# Side-chain edits in a nanobody designed against SdhE

The target is the bacterial FAD assembly factor SdhE.

Target sequence: MNDLETDARRTLWRSRRGLLELDLLLPPFTRARYQLLDAAERAAYRALLEREDTEIWSWLQHRTTPDAPELLSIVEAILRFNTCAAQHAELN

Starting nanobody, numbered sequentially along the chain: QVQLVETGGGLVQAGGSLRLSCVASGGTSSINAVGWFRQAPGKERDFVAGILIRYGVIYYQDSVKGRFTISRDNAKNTVYLQMNSLKPEDTAVYYCKAGVPPPSNPDGSYDVWGRGTLVTVSS

Structure prediction before any mutation:
């Protein structure tokens, strides 16, 4: 198992927060996109996961803005990923 | 205060279908997300499916993908779980949970649980 695979597995585990809103957004993004990110983006995502759940959720709602541009970039990537997936949530 | 009531549980043969409803009342505009969880006898409560209300994001546990469908009806403040191709392993008490941030929650926590509805799948 290479270092990226070990890192991705650990990061997926850390993306599970216990707050339902975050558990619907973060683990799916991590599973699908984390290993496709470059090293700087992965570091920014890991830094985001060190923050408090209410702070992360407030960013994802656009109620507040992250204090660093690389954190903002990752927040927008999470929302873009989940918004594209959400097109399948509409009732048929 | 937000309250959740599950309905639609019952006894069904393997291969059959059930639709569960989670009806929300009291301050429902503060609900961010609704999730379905289940607890089989002697096991921990496990996530099944969830929907993020604002963005319409839906997630399913792998074991139910393709068999279960979560949906909502905003006019009725109701989230549904359509369960098809049921297996005996799906037997559990099913709970709905709502993500409700302060100050809208009744006890300062970030979630509210329903009382549960029993689903039994006979072989």
């Amino acid at each position: 198992m290479n270092d990226l695979e070990t890192d991705a597995r650990r990061t997926l585990w850390r993306s599970r927060r216990g707050l339902l809103e975050l558990d619907l957004l973060l683990p799916p993004f991590t599973r699908a996109r984390y290993q496709l990110l470059d090293a700087a983006e992965r570091a920014a995502y890991r830094a985001l996961l060190e923050r408090e759940d209410t702070e992360i959720w407030s960013w994802l709602q656009h109620r507040t803005t992250p204090d660093a541009p690389e954190l903002l970039s990752i927040v927008e990537a999470i929302l873009r990923f989940n918004t594209c997936a959400a097109q399948h949530a509409e009732l048929n | 205060q937000v309250q959740l009531v599950e309905t639609g549980g019952g006894l069904v043969q393997a291969g059959g279908s059930l639709r569960l409803s989670c009806v929300a009342s009291g301050g429902t505009s503060s609900i961010n997300a609704v999730g379905w969880f289940r607890q089989a006898p002697g096991k921990e409560r496990d996530f099944v499916a969830g929907i993020l209300i604002r963005y319409g994001v839906i997630y399913y546990q792998d074991s139910v993908k393709g068999r279960f469908t979560i949906s909502r009806d905003n006019a009725k403040n109701t989230v549904y779980l359509q369960m098809n191709s049921l297996k005996p392993e799906d037997t559990a008490v099913y709970y709905c949970k709502a993500g409700v941030p302060p100050p809208s929650n009744p006890d300062g926590s970030y979630d509210v649980w329903g009382r549960g509805t029993l689903v039994t799948v006979s072989s």

All structures and outcomes are computed rather than measured, with each effect drawn from a comparison of predicted interfaces.

(1) The first candidate makes two CDR2 edits, I51T and R54Y. I51 grazes target L24, and R54 hydrogen-bonds to the backbone of target Q61. Predicted binding is weaker than for the starting design. No reliable pose emerges, so the loss of the R54 bond is only a possible cause.

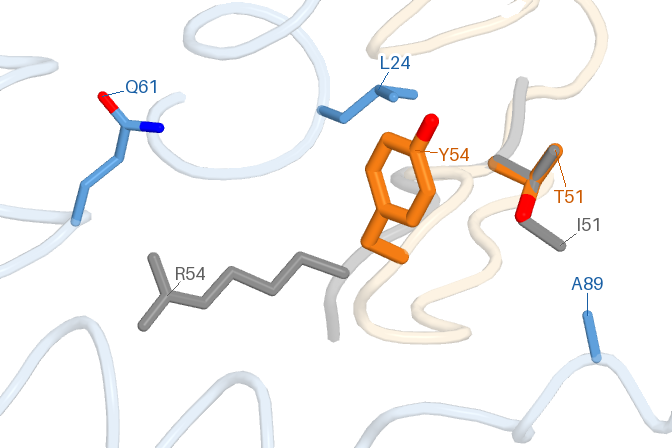
I51T and R54Y are shown with target L24, Q61 and A89, with old side chains in gray, new ones in orange and target residues in blue. Here and below, any dashes link polar atoms that lie close in one sampled model; some don't hold up in repeat predictions, and the text doesn't count them.

(2) G99Y replaces a CDR3 glycine that lightly touches target L20 and E21. The edit is predicted to diminish binding greatly. The nanobody cannot be placed with confidence, which suggests there is no room here for a ring.

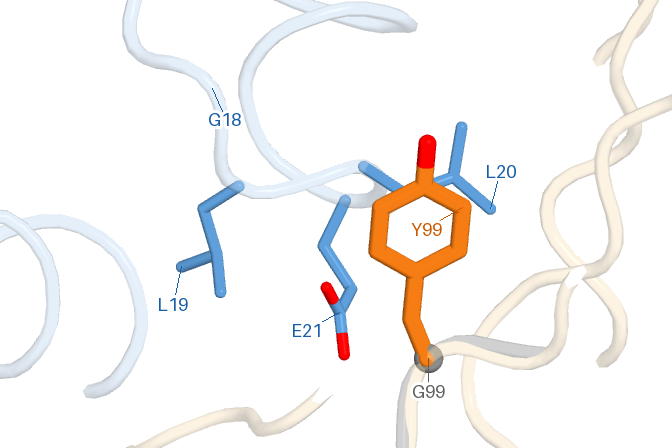
G99Y is overlaid on the earlier pose beside target G18, L19, L20 and E21.

(3) Y59H changes a CDR2 tyrosine that rests on target P28 and hydrogen-bonds to target R31. Predicted binding is much stronger, and the edit is carried forward. H59 keeps the P28 contact without the R31 bond, while the binder's framework residue F37 now meets target L20. The smaller ring may let the nanobody settle more closely.

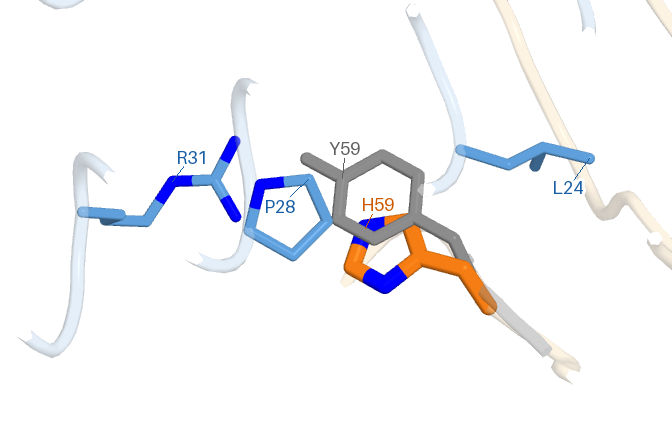
Y59H is shown with target L24, P28 and R31.

(4) Y110F and D111N alter neighbors in CDR3. Y110 now only brushes target L19, and D111 lies near the similarly charged target E21. The pair is predicted to boost binding, and both edits are kept. F110 remains marginal, but N111 contacts L19 and hydrogen-bonds to E21 and the target L20 backbone. Binder D107 also reaches target R63. Trading charge repulsion for hydrogen bonds is a plausible reason, though neither edit is tested alone.

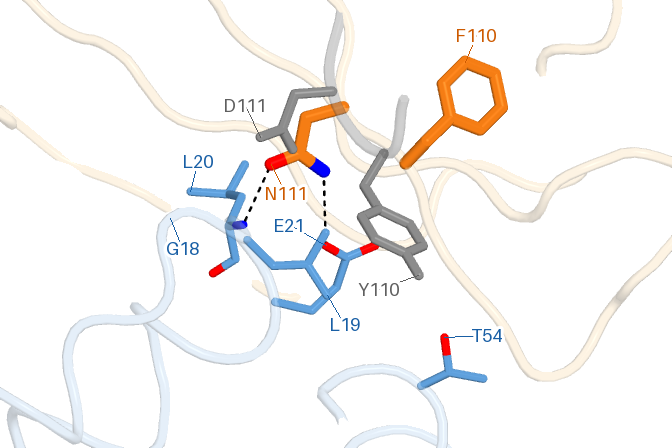
Y110F and D111N appear with target G18, L19, L20, E21 and T54.

(5) This candidate combines Y55L with G99N. In CDR2, Y55 hydrogen-bonds to the target L60 backbone and lies against target L79 and T83, while G99 skims target L20 and E21. Predicted binding is far weaker than for the best design so far. L55 hardly reaches L79 and T83, and although N99 bonds to E21, binder K97 and N111 lose their bonds to the target backbone. Lost aromatic packing and crowding at position 99 may both contribute.

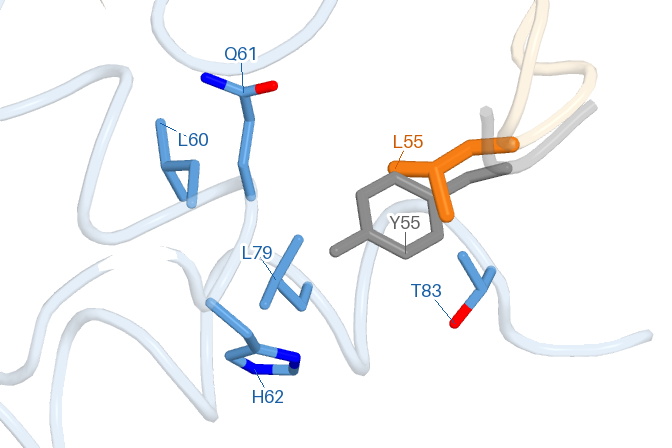
Y55L is shown with target L60, Q61, H62, L79 and T83.

(6) R54N is paired with S109N in CDR3. R54 leans on target Q61 and bonds to its backbone, while S109 contacts target L19 and hydrogen-bonds to target E21. Together they are predicted to diminish binding sharply. N54 holds no stable contact, and N109 only grazes target L19 and D53. Asparagine seems too short for the first site and perhaps too bulky for the second.

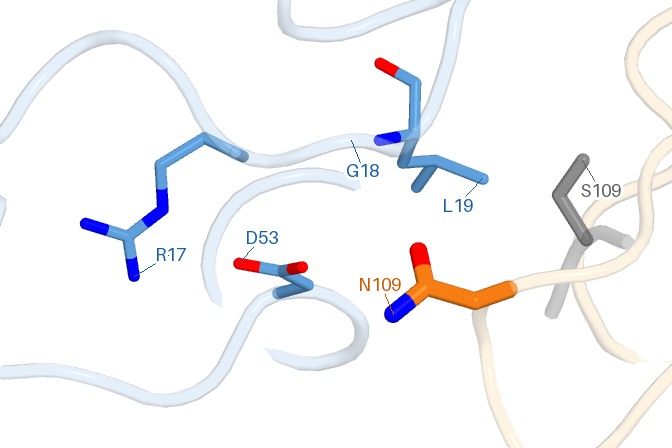
S109N appears with target R17, G18, L19 and D53, with the old binder overlaid on the new pose.

(7) L52N edits a CDR2 leucine nestled against target E21, L25 and W57. Predicted binding becomes much weaker. N52 bonds to the E21 backbone and touches target L24, but binder N32 loses its hydrogen bond to E21. A polar amide is probably a poor substitute for leucine on this largely hydrophobic patch.

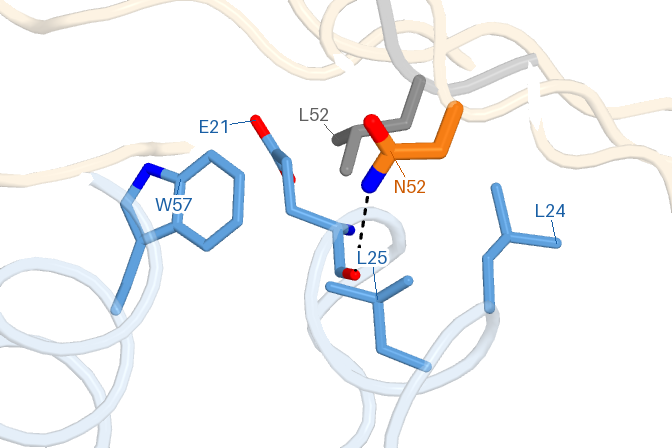
L52N is shown with target E21, L24, L25 and W57.

(8) G99W puts tryptophan in place of the glycine bordering target L20 and E21. The result is far weaker predicted binding. As with tyrosine, no dependable pose is found, consistent with too little space for the side chain.

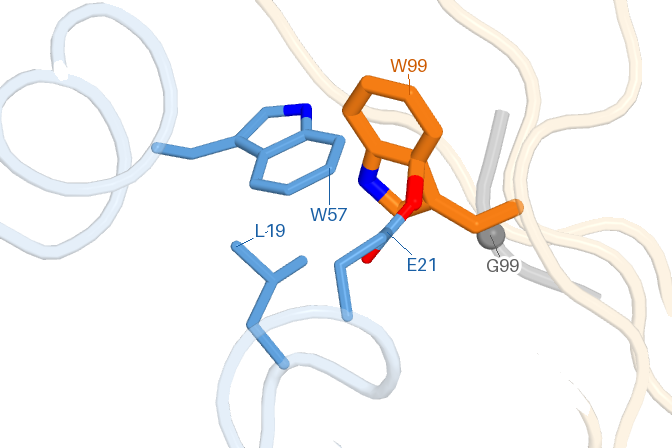
G99W appears with target L19, E21 and W57.

(9) V57I in CDR2 comes with P101R in CDR3. V57 rests against target N82, whereas P101 has no lasting target contact. Predicted binding is stronger, making this the best design so far. I57 spans target N82 and T83, the latter previously touched by binder Y55, and R101 stays unengaged. CDR3 contacts also rearrange, with P106 meeting target R63 and D107 meeting target T54. Extra packing or an altered loop shape could explain the gain.

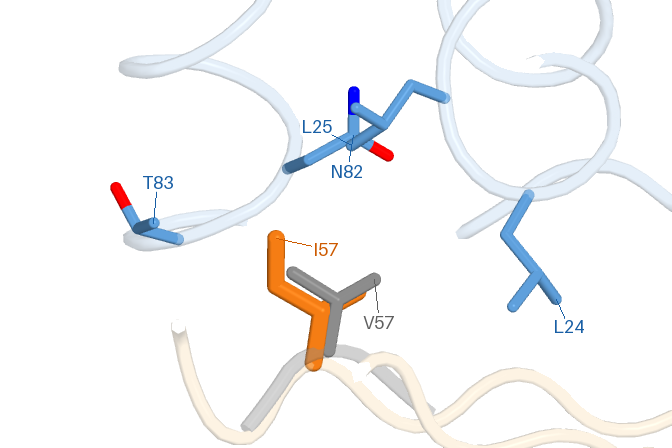
V57I is shown with target L24, L25, N82 and T83.

(10) R54N and Y55S change the CDR2 residues that bond to the backbone of target Q61 and L60 and pack against target Q61 and L79. These edits are predicted to diminish binding. Neither new residue keeps a steady contact, and binder P106 and D107 lose packing too. The shorter side chains probably cannot bridge the gap.

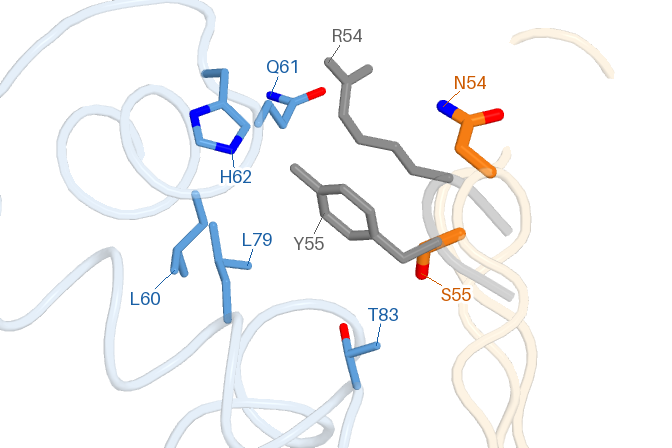
R54N and Y55S appear with target L60, Q61, H62, L79 and T83.

(11) The next edits are L52Y and D107T. L52 touches target E21 and L25, while D107 lies against target T54 and S58 and forms a salt bridge with target R63. Predicted binding is much weaker. Y52 contacts target L25 and W57, T107 retains only S58, and binder Y55 loses its hold on target L60 and L79. Binder R101 also sits near the positive R63, so both unfavorable charge and the bulk of Y52 may matter.

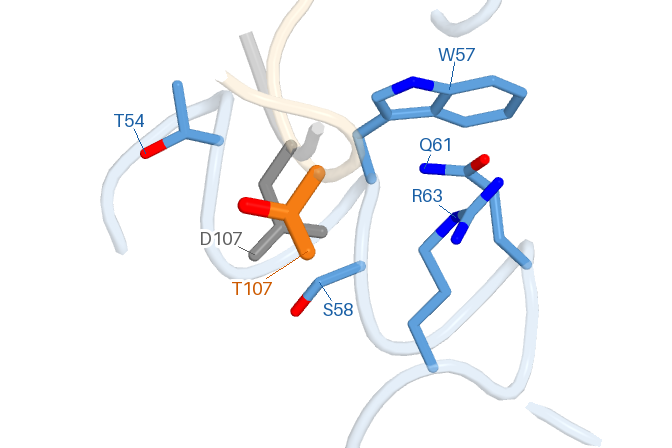
D107T is shown with target T54, W57, S58, Q61 and R63.

(12) I57P replaces the isoleucine lying across target N82 and T83. This single edit is predicted to diminish binding greatly. P57 makes no stable contact, the pose shifts, and binder R54 and Y55 lose their bonds to the target backbone. Proline's constrained backbone probably distorts CDR2.

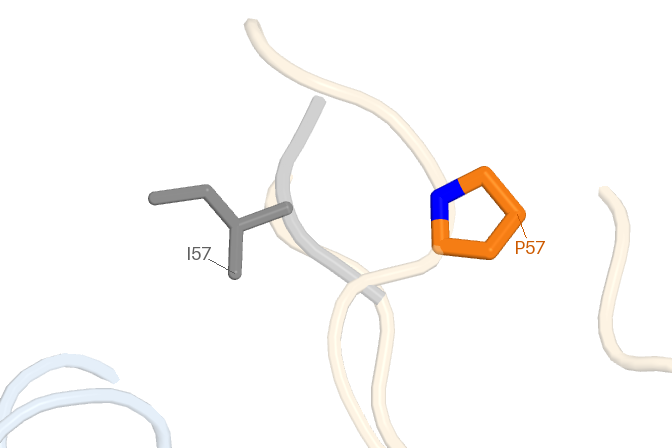
I57P is shown with the old binder overlaid on the new pose and no target residue near enough to draw.

(13) G99L and D107S edit the glycine beside target L20 and E21 and the aspartate that engages target T54, S58 and R63. Predicted binding is far weaker. Without a trustworthy pose, crowding at position 99 and loss of the salt bridge remain conjectures.

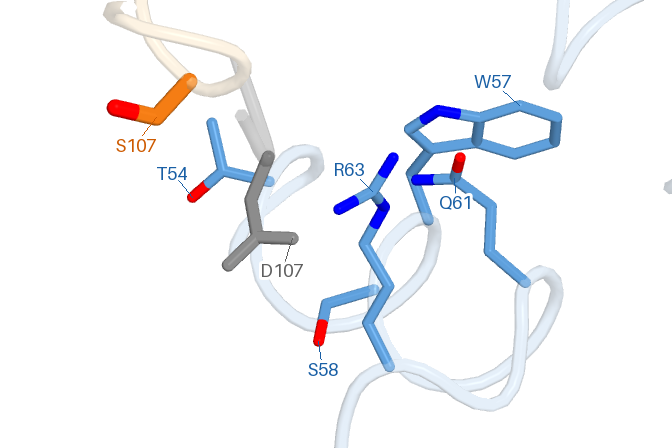
D107S appears with target T54, W57, S58, Q61 and R63.

(14) V34I in CDR1 accompanies G99S. Both original residues brush target L20, and G99 also brushes target E21. The combination is predicted to diminish binding substantially. I34 stays marginal and S99 hydrogen-bonds to E21, but binder K97 and N111 lose their contacts with L20. Even serine may displace its CDR3 neighbors, although V34I could share responsibility.

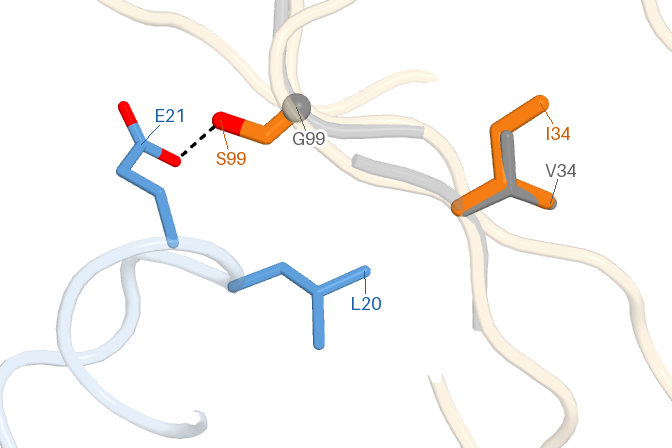
V34I and G99S are shown with target L20 and E21.

(15) G35D changes a CDR1 glycine in faint contact with target L20. Much weaker predicted binding follows. No convincing pose is obtained, possibly because a charged side chain is forced into a tight space beside the leucine.

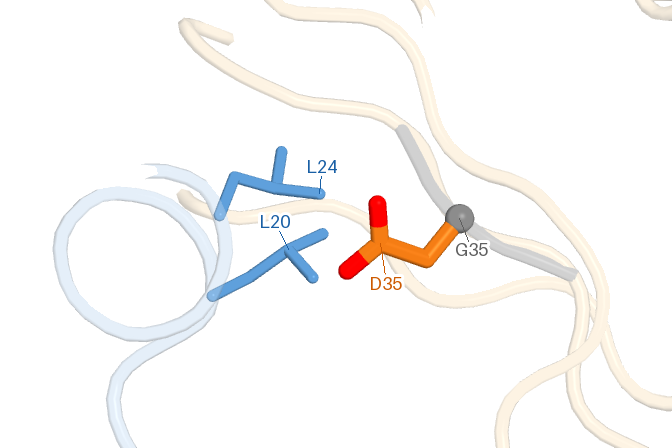
G35D is overlaid on the earlier pose beside target L20 and L24.

(16) A33M and G35V both fall in CDR1, where A33 sits against target L20 and E21 and G35 just reaches L20. Predicted binding is far weaker. Both new residues pack against L20, and M33 also touches target E21 and L24, but the pose shifts and binder N32, F37 and L52 lose packing. The added bulk appears to push the partners out of register.

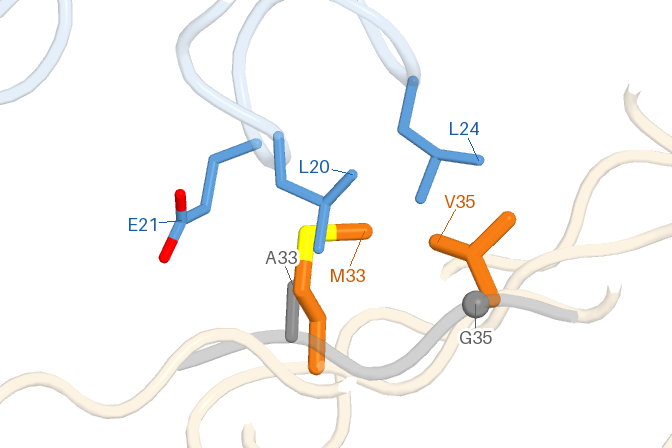
A33M and G35V appear with target L20, E21 and L24.

(17) A33G and G99A remove a methyl group at one position and add one at another. A33 packs against target L20 and E21, which G99 only grazes. The exchange is predicted to diminish binding greatly. A99 now contacts both, but G33 scarcely reaches L20, binder N32 leaves target W57, and binder R54 leaves target Q61. Packing at position 99 apparently cannot replace packing at position 33.

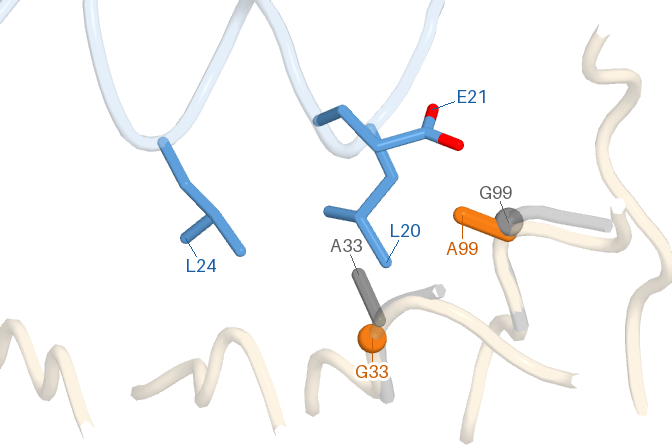
A33G and G99A are shown with target L20, E21 and L24.

The best design overall is candidate 9, which carries V57I, Y59H, P101R, Y110F and D111N. Its interface is modelled with confidence, and its predicted binding is much stronger than that of the starting design.

Final sequence: QVQLVETGGGLVQAGGSLRLSCVASGGTSSINAVGWFRQAPGKERDFVAGILIRYGIIHYQDSVKGRFTISRDNAKNTVYLQMNSLKPEDTAVYYCKAGVRPPSNPDGSFNVWGRGTLVTVSS

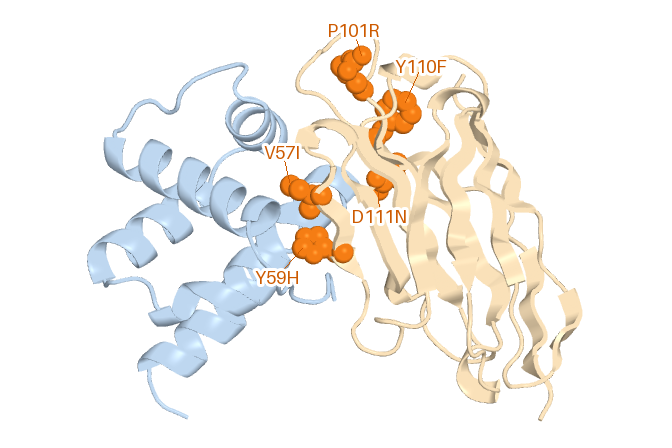
The final complex is shown with the target in pale blue, the binder in pale orange and the side chains that differ from the start as orange spheres.

The predictions favor a binder that fits closely around target L20 and E21. Binder A33, F37 and K97 pack against L20, while neutral polar N32, S109 and N111 hydrogen-bond to E21 or the nearby target backbone. Hydrophobic binder residues F47 and L52 cover target L24 and L25. In CDR2, the favored residues are long R54 and aromatic Y55, which reach the target backbone at Q61 and L60, and aliphatic I57 against target N82 and T83. Histidine at position 59, the only gain traced to a single edit, ends up contacting target L24, P28 and N82. In CDR3, acidic D107 complements target R63.

The predictions favor keeping glycine at binder positions 35 and 99 and alanine at 33. They disfavor proline at 57 and a polar amide at 52 and, on the evidence of paired edits, short side chains at 54 and 55, loss of the acid at 107, and an acid at 111 beside target E21. A new local contact tends not to improve predicted binding when it costs established contacts elsewhere.